# Side-chain choices in a minibinder against ribosomal-protein-alanine N-acetyltransferase

The binder covers a patch of helix, strand and loop on ribosomal-protein-alanine N-acetyltransferase from Gammaproteobacteria. On this surface, methionine, leucine, tyrosine and histidine side chains lie among charged groups of both signs.

Target sequence: MAAASLYELELLDAAALDEVCHLAARSDPHAWRQESWRSSLMHDWVLGARLDGVLLAVLVLRMGYLETELLYLLVAPEKRRQGLAAMLLDQAVIKSRELHSERMLLEVRASNESAIALYQSRGFVEDGRRRGYYPVLDADDSFEDALLMSLQLDHQQG

Starting binder, 65 residues: QHEIVKALKKEILEKFRGATKAEREKVTAEMRRLFRENGFSEELLEISLYGAERYLREKGLWRLT

In silico complex, binder last:
């Protein structure tokens, strides 16, 4: 049986703060500030993907009362379109089912077509839209909409 | 099973609403027993308690004392 080089998935804690901030800075023009990362590393479920020891993707899942929220999904630019985001998302869905959550929630920039397509491929549906929710990177303080999406988990029609 | 866990999560929320820290400690002890009796893990209990706390803090219904 041939061994394959695979991503190592691991839960991250505060020791990973510098790594996640570095990854975010080189991967997302809208990256969270350090304070947000510190808070999530302390309080949320943060799943990282490493290849040869290098952190290349991170997912942040906030565990709530009867739902979970996907707060962030980040993949290094050189590893996009290789299924890494989907792999992390699938783990978050599994975790949400293990917690007996009723649904997963997320918010995503309306312009982020690739993320929306990924979420739809996993059964997320649009529940709403917040107009002018996200600032756009330009000098005029332009804004774009957020799509609100959800995935029903083990839903029962009452 | 799902329905039992969801019922226990709802009970935690209702008993934590507006409760003092001392009252929540009593509820936590009761819930630990109930989770054990139903074969649910300590991790699921801890996450369920945290979820209720976060919900109540967001609604302004969490007492610090």
């Amino acid at each position: 049986m041939a061994a394959a080089s695979l991503y190592e998935l691991e839960l991250l804690d505060a020791a990973a703060l510098d790594e996640v901030c570095h990854l975010a800075a080189r991967s997302d023009p809208h990256a969270w500030r350090q304070e947000s990362w510190r808070s999530s590393l302390m309080h949320d479920w943060v799943l990282g993907a490493r290849l040869d020891g290098v952190l290349l993707a991170v997912l942040v899942l906030r565990m709530g009362y009867l739902e979970t929220e996907l707060l962030y999904l980040l993949v290094a630019p050189e590893k996009r379109r290789q299924g890494l985001a989907a792999m992390l998302l699938d783990q978050a869905v599994i975790k949400s089912r293990e917690l007996h959550s009723e649904r997963m929630l997320l918010e995503v920039r309306a312009s982020n077509e690739s993320a929306i397509a990924l979420y739809q491929s996993r059964g997320f549906v649009e529940d709403g839209r917040r107009r002018g929710y996200y600032p756009v990177l330009d000098a005029d303080d332009s804004f774009e909409d957020a799509l609100l999406m959800s995935l029903q988990l083990d839903h029962q029609q009452g | 099973q799902h329905e039992i866990v969801k019922a226990l999560k709802k009970e935690i929320l209702e008993k934590f609403r507006g409760a003092t820290k001392a009252e929540r400690e009593k509820v936590t002890a009761e819930m630990r027993r109930l989770f054990r009796e139903n074969g649910f893990s300590e991790e699921l209990l801890e996450i369920s308690l945290y979820g209720a706390e976060r919900y109540l803090r967001e609604k302004g219904l969490w007492r610090l004392t």

The binder meets the target with helices 1 and 3. All structures and effects on binding described here come from structure prediction, not from experiments. Each step edits the reference, meaning the best design so far, and is compared with it.

## Step 1

Q: What follows from changing binder tyrosine 50 to asparagine in helix 3?

A: Predicted binding is reduced. Tyr50 only grazes the target's His43 and Met63, and the variant cannot be placed reliably, so the contacts leave the cause open. The starting design remains the reference.

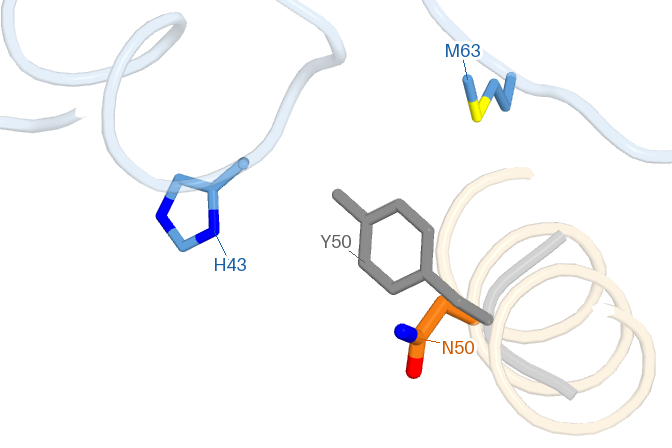
Tyrosine 50 to asparagine, with the old side chain gray, the new one orange, and target His43 and Met63 blue. Only one of the repeated predictions is pictured each time, with dashes for its possible hydrogen bonds; the description keeps to bonds found in a majority of the models.

## Step 2

Q: How does the binder fare with isoleucine 47 to tyrosine, also in helix 3?

A: The edit is predicted to improve binding greatly. Both side chains rest against the target's Met63 and Leu99, but the larger aromatic ring plausibly covers this hydrophobic patch more fully. Tyr47 joins the reference.

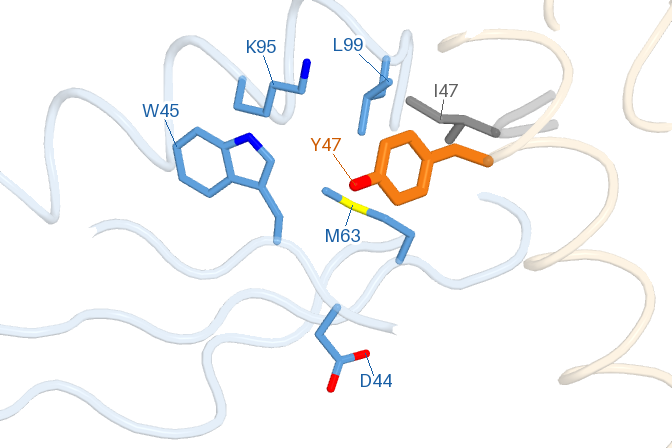
Isoleucine 47 to tyrosine, near target Trp45, Met63 and Leu99.

## Step 3

Q: What does leucine 13 to tryptophan do in binder helix 1?

A: It sharply reduces predicted binding and is discarded. Leu13 lies against the target's Tyr65. The bulky indole may not fit there, although the variant has no dependable pose to confirm this.

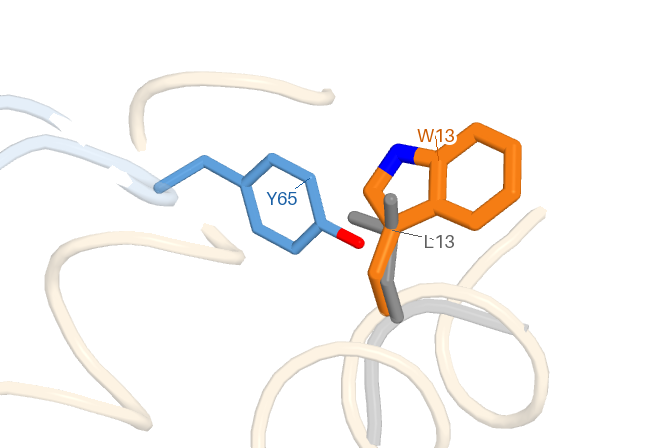
Leucine 13 to tryptophan, beside target Tyr65.

## Step 4

Q: Near the start of binder helix 1, what comes of histidine 2 to glutamine?

A: Predicted binding is reduced, so His2 stays. Glutamine still touches the target's His100 but lacks histidine's hydrogen bond to it, which probably accounts for the loss.

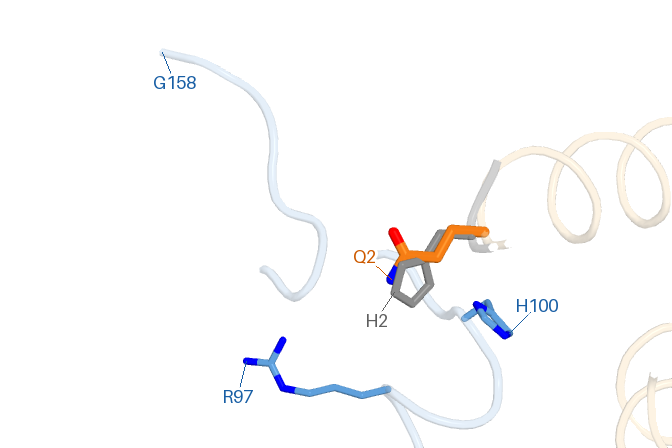
Histidine 2 to glutamine, with target Arg97, His100 and Gly158.

## Step 5

Q: What if binder helix 1 takes both lysine 6 to asparagine and lysine 9 to isoleucine?

A: The pair is predicted to impair binding and is dropped. Asn6 loses the salt bridges to target Glu102 and Asp154. Ile9 trades a hydrogen bond to the target's Leu99 backbone for packing against its Tyr65 and Leu66. The added packing apparently cannot replace the polar contacts, though neither edit is tested alone.

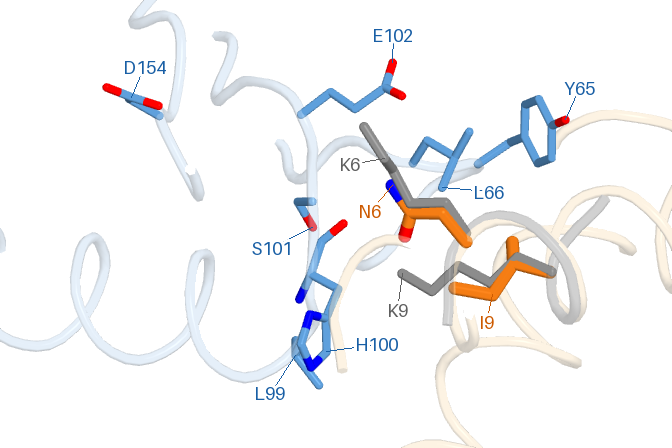
Lysine 6 to asparagine and lysine 9 to isoleucine, with target Tyr65, Leu66, Leu99, Glu102 and Asp154.

## Step 6

Q: How do valine 5 to phenylalanine and leucine 13 to asparagine affect the binder?

A: Predicted binding is greatly reduced, and the reference stands. In helix 1, Val5 touches target His100 and Leu13 touches target Tyr65. The variant's placement is uncertain, so crowding at position 5 and lost hydrophobic contact at 13 are only possible explanations.

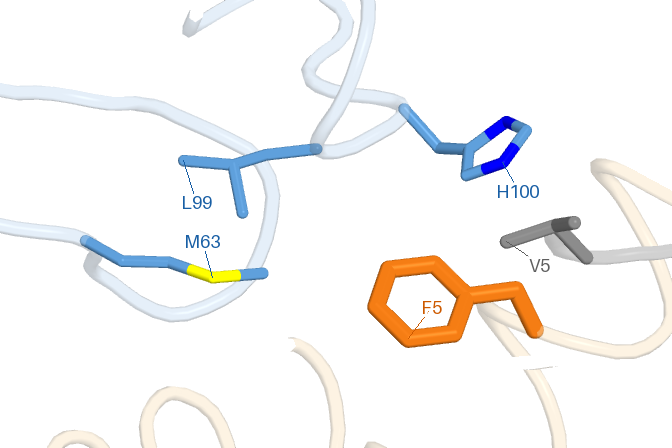
Valine 5 to phenylalanine, near target Met63, Leu99 and His100.

## Step 7

Q: What results from glutamate 46 to arginine in binder helix 3, together with leucine 64 to glutamate in a loop?

A: Predicted binding is improved, and both edits carry forward. Neither position has a lasting target contact before or after. Elsewhere, binder His2 now meets target His155, and binder Tyr50 settles against target His43. The benefit may be indirect and cannot be assigned to either edit.

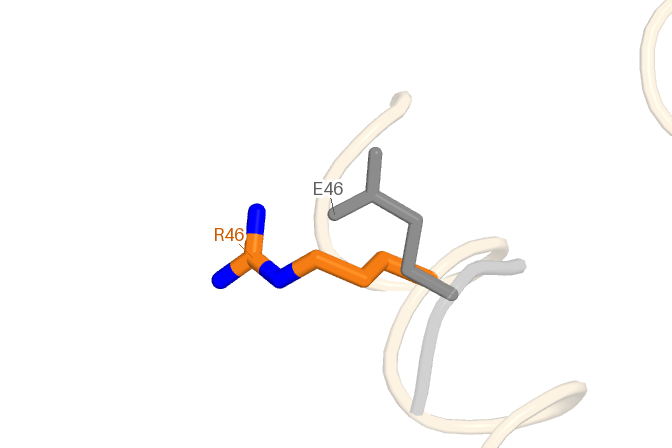
Glutamate 46 to arginine, with no target residue near enough to draw.

## Step 8

Q: Binder helix 3 receives tyrosine 50 to asparagine and tyrosine 55 to valine. What happens?

A: These edits are predicted to impair binding severely, so both tyrosines remain. Asn50 loses contact with target His43, while Val55 still reaches target Tyr65. Losing aromatic surface may outweigh a new salt bridge between binder Arg54 and target Asp44.

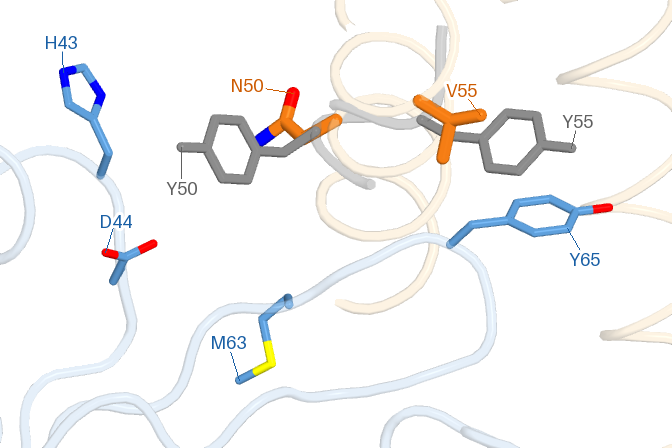
Tyrosine 50 to asparagine and tyrosine 55 to valine, with target His43, Asp44, Met63 and Tyr65.

## Step 9

Q: What is the effect of changing binder tyrosine 47 to histidine?

A: Predicted binding is much reduced, and Tyr47 is kept. Histidine still contacts target Met63 and Leu99, but its smaller, more polar ring probably suits them less well. Binder His2 also loses touch with target His155.

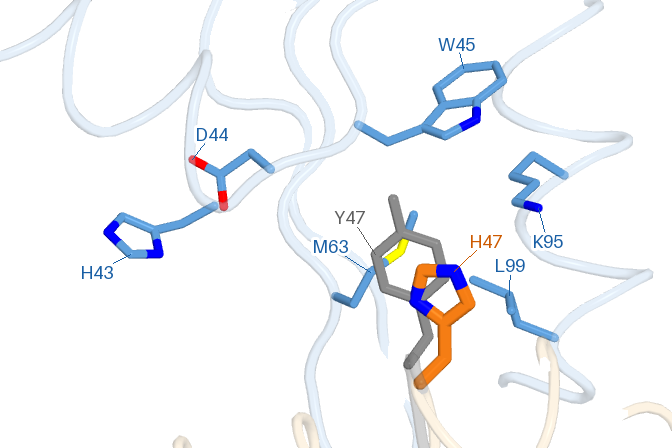
Tyrosine 47 to histidine, near target Trp45, Met63 and Leu99.

## Step 10

Q: How does the binder respond to tyrosine 47 to leucine with tyrosine 50 to histidine?

A: The combination strongly reduces predicted binding and is set aside. Leu47 retains target Met63 and Leu99 and adds Asp44, while His50 still meets target His43. Binder Arg54 gains polar contacts, but binder Leu44 leaves target His100. A need for tyrosine's broad ring at 47 would fit steps 2 and 9, though His50 may contribute.

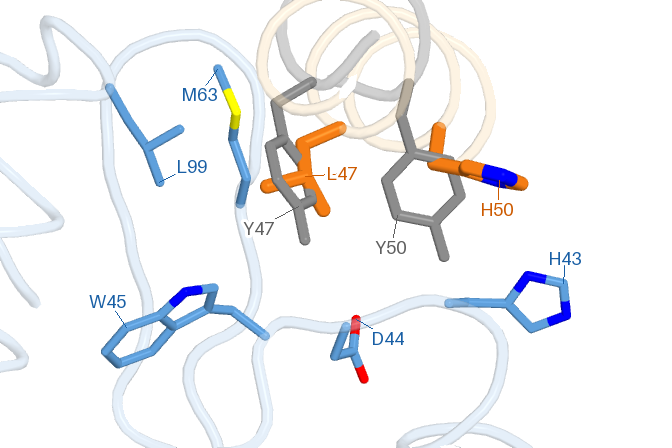
Tyrosine 47 to leucine and tyrosine 50 to histidine, with target His43, Asp44, Met63 and Leu99.

## Step 11

Q: What about glutamate 43 to arginine and leucine 44 to serine in binder helix 3?

A: Predicted binding is greatly reduced, and neither is adopted. In the reference, Glu43 forms a salt bridge with target Lys95, and Leu44 sits against target Leu99 and His100. No trustworthy pose emerges for the variant, but charge repulsion and lost hydrophobic packing are both plausible.

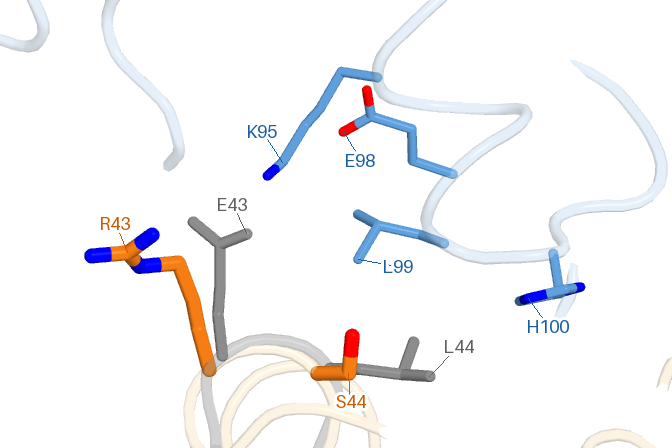
Glutamate 43 to arginine and leucine 44 to serine, overlaid on the reference pose near target Lys95, Glu98, Leu99 and His100.

## Step 12

Q: What does lysine 9 to arginine do in binder helix 1?

A: It is predicted to impair binding, so Lys9 stays. Arginine keeps the charge and the hydrogen bond to the target's Leu99 backbone, and also bonds to the target's His100 backbone. These contacts do not explain the decline.

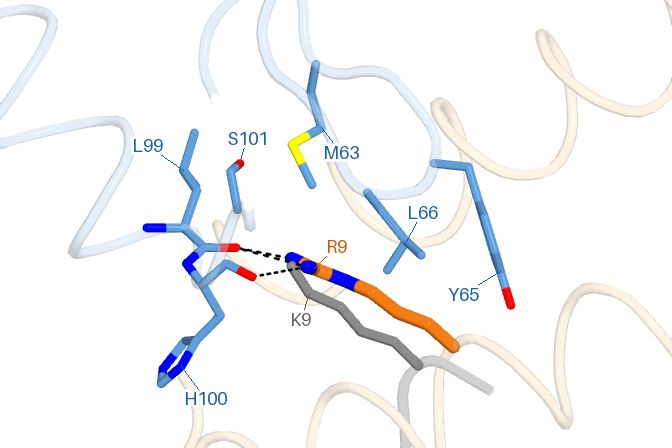
Lysine 9 to arginine, near target Leu66, Leu99, His100 and Ser101.

## Step 13

Q: What follows from glutamine 1 to asparagine at the binder's tip, with arginine 54 to leucine in helix 3?

A: Together they are predicted to improve binding, and both enter the reference. Position 1 only brushes target His100 either way. Arg54 holds a positive charge near target Arg62, whereas Leu54 keeps the packing without the charge. Relief of repulsion is a reasonable inference, but no variant separates the edits.

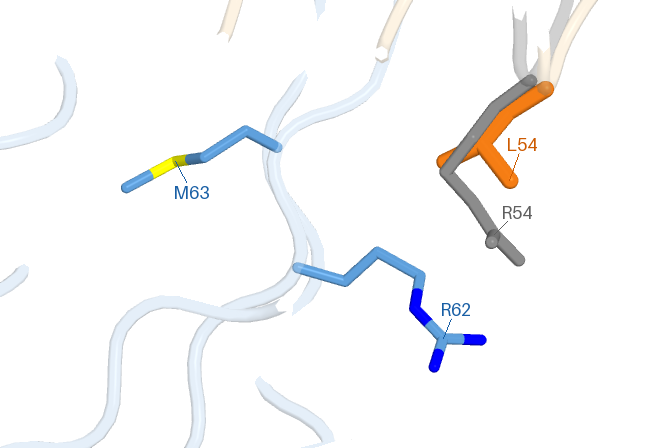
Arginine 54 to leucine, beside target Arg62 and Met63.

## Step 14

Q: How does the binder fare with valine 5 to alanine and tyrosine 50 to serine?

A: Predicted binding is essentially unchanged, and the reference is retained. Ala5 still touches target His100, while Ser50 gives up target His43. New contacts from binder His2 and Lys6 to target Asp154 may compensate. In this setting, the ring at 50 appears dispensable.

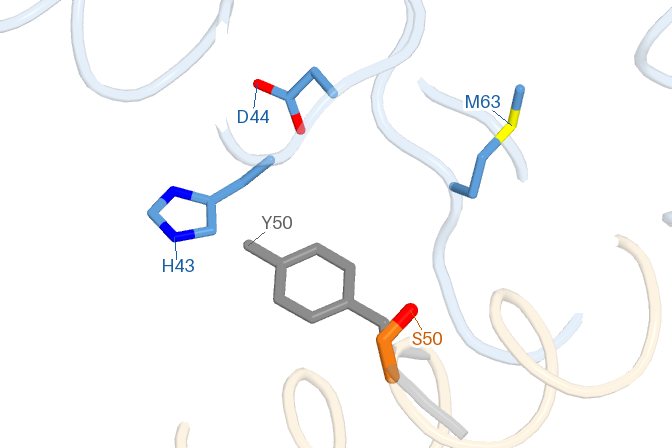
Tyrosine 50 to serine, with target His43, Asp44 and Met63.

## Step 15

Q: What comes of valine 5 to leucine in binder helix 1?

A: Predicted binding is sharply reduced, so Val5 remains. Leucine still meets target His100, but that residue loses its hydrogen bond with binder His2 and its packing with binder Leu44. The longer side chain may push these partners apart.

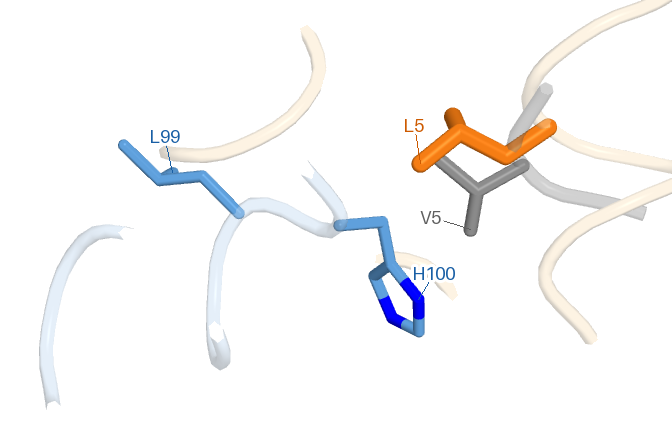
Valine 5 to leucine, beside target Leu99 and His100.

## Step 16

Q: Binder helix 1 receives lysine 6 to arginine and lysine 9 to histidine. What results?

A: The pair is predicted to impair binding greatly, and both lysines stay. Arg6 preserves the salt bridge to target Glu102 but not the packing against it. His9 lies against target Tyr65 and Leu66 instead of bonding to the target's Leu99 backbone. Either loss could matter.

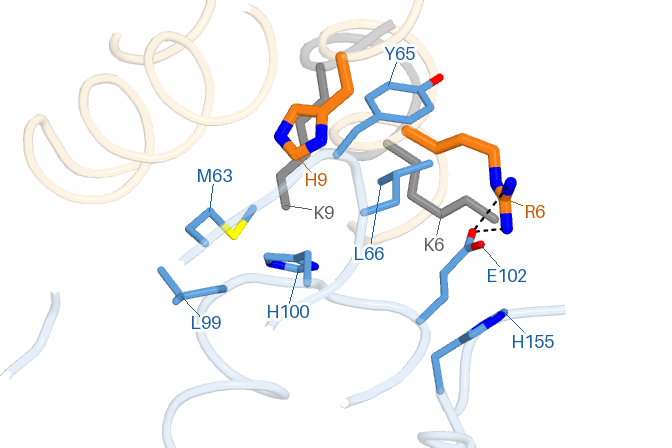
Lysine 6 to arginine and lysine 9 to histidine, with target Tyr65, Leu66, Leu99 and Glu102.

## Step 17

Q: What do glutamate 43 to glutamine and leucine 44 to phenylalanine do in binder helix 3?

A: They strongly reduce predicted binding and are not kept. Neutral Gln43 only skims target Lys95, losing the salt bridge. Phe44 contacts target Leu99 but no longer His100. Lost charge pairing and a poorer fit may both contribute.

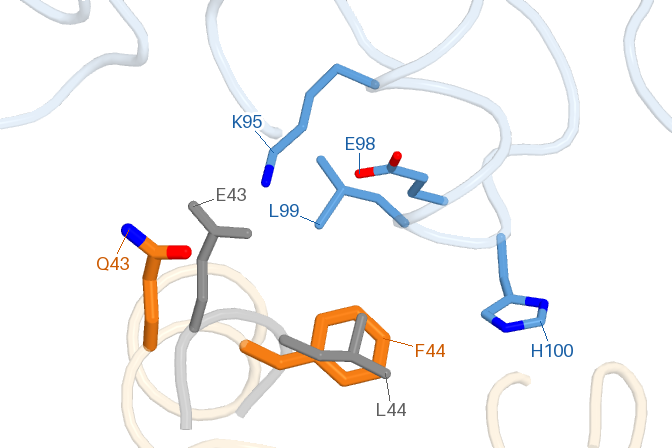
Glutamate 43 to glutamine and leucine 44 to phenylalanine, with target Lys95, Glu98, Leu99 and His100.

## What this target wants from a binder

The best design is the reference from step 13, with predicted binding greatly improved over the start. It carries Asn1, Arg46, Tyr47, Leu54 and Glu64.

Final binder: NHEIVKALKKEILEKFRGATKAEREKVTAEMRRLFRENGFSEELLRYSLYGAELYLREKGLWRET

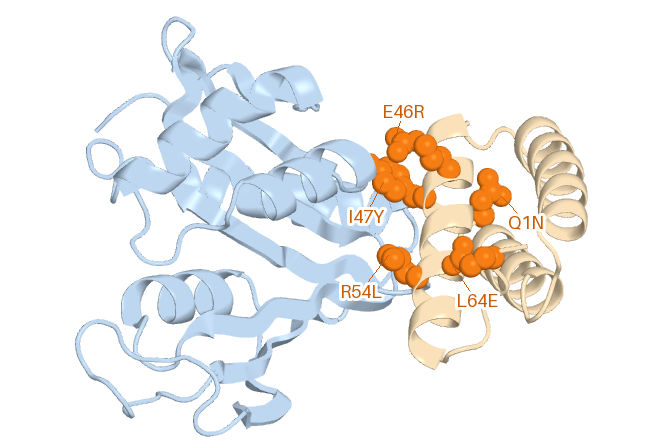
The final complex, with the target pale blue, the binder pale orange, and side chains that differ from the start as orange spheres.

On binder helix 3, the predictions most clearly favor tyrosine at 47, over target Met63 and Leu99. Paired edits also suggest an acid at 43 for target Lys95, leucine at 44 for target Leu99 and His100, an uncharged hydrophobic residue at 54 beside target Arg62, and tyrosine at 55 against target Tyr65. Evidence at position 50 is mixed.

On binder helix 1, they favor histidine at 2 and a small side chain at 5, both against target His100. They also favor lysine at 6 for target Glu102, lysine at 9 for the target's Leu99 backbone, and leucine at 13 for target Tyr65.

The predictions argue against extra bulk at binder positions 5 and 13, smaller side chains at 47, and trading the polar contacts of helix 1 for packing. Even conservative edits, such as valine to leucine or lysine to arginine, can reduce predicted binding on this surface.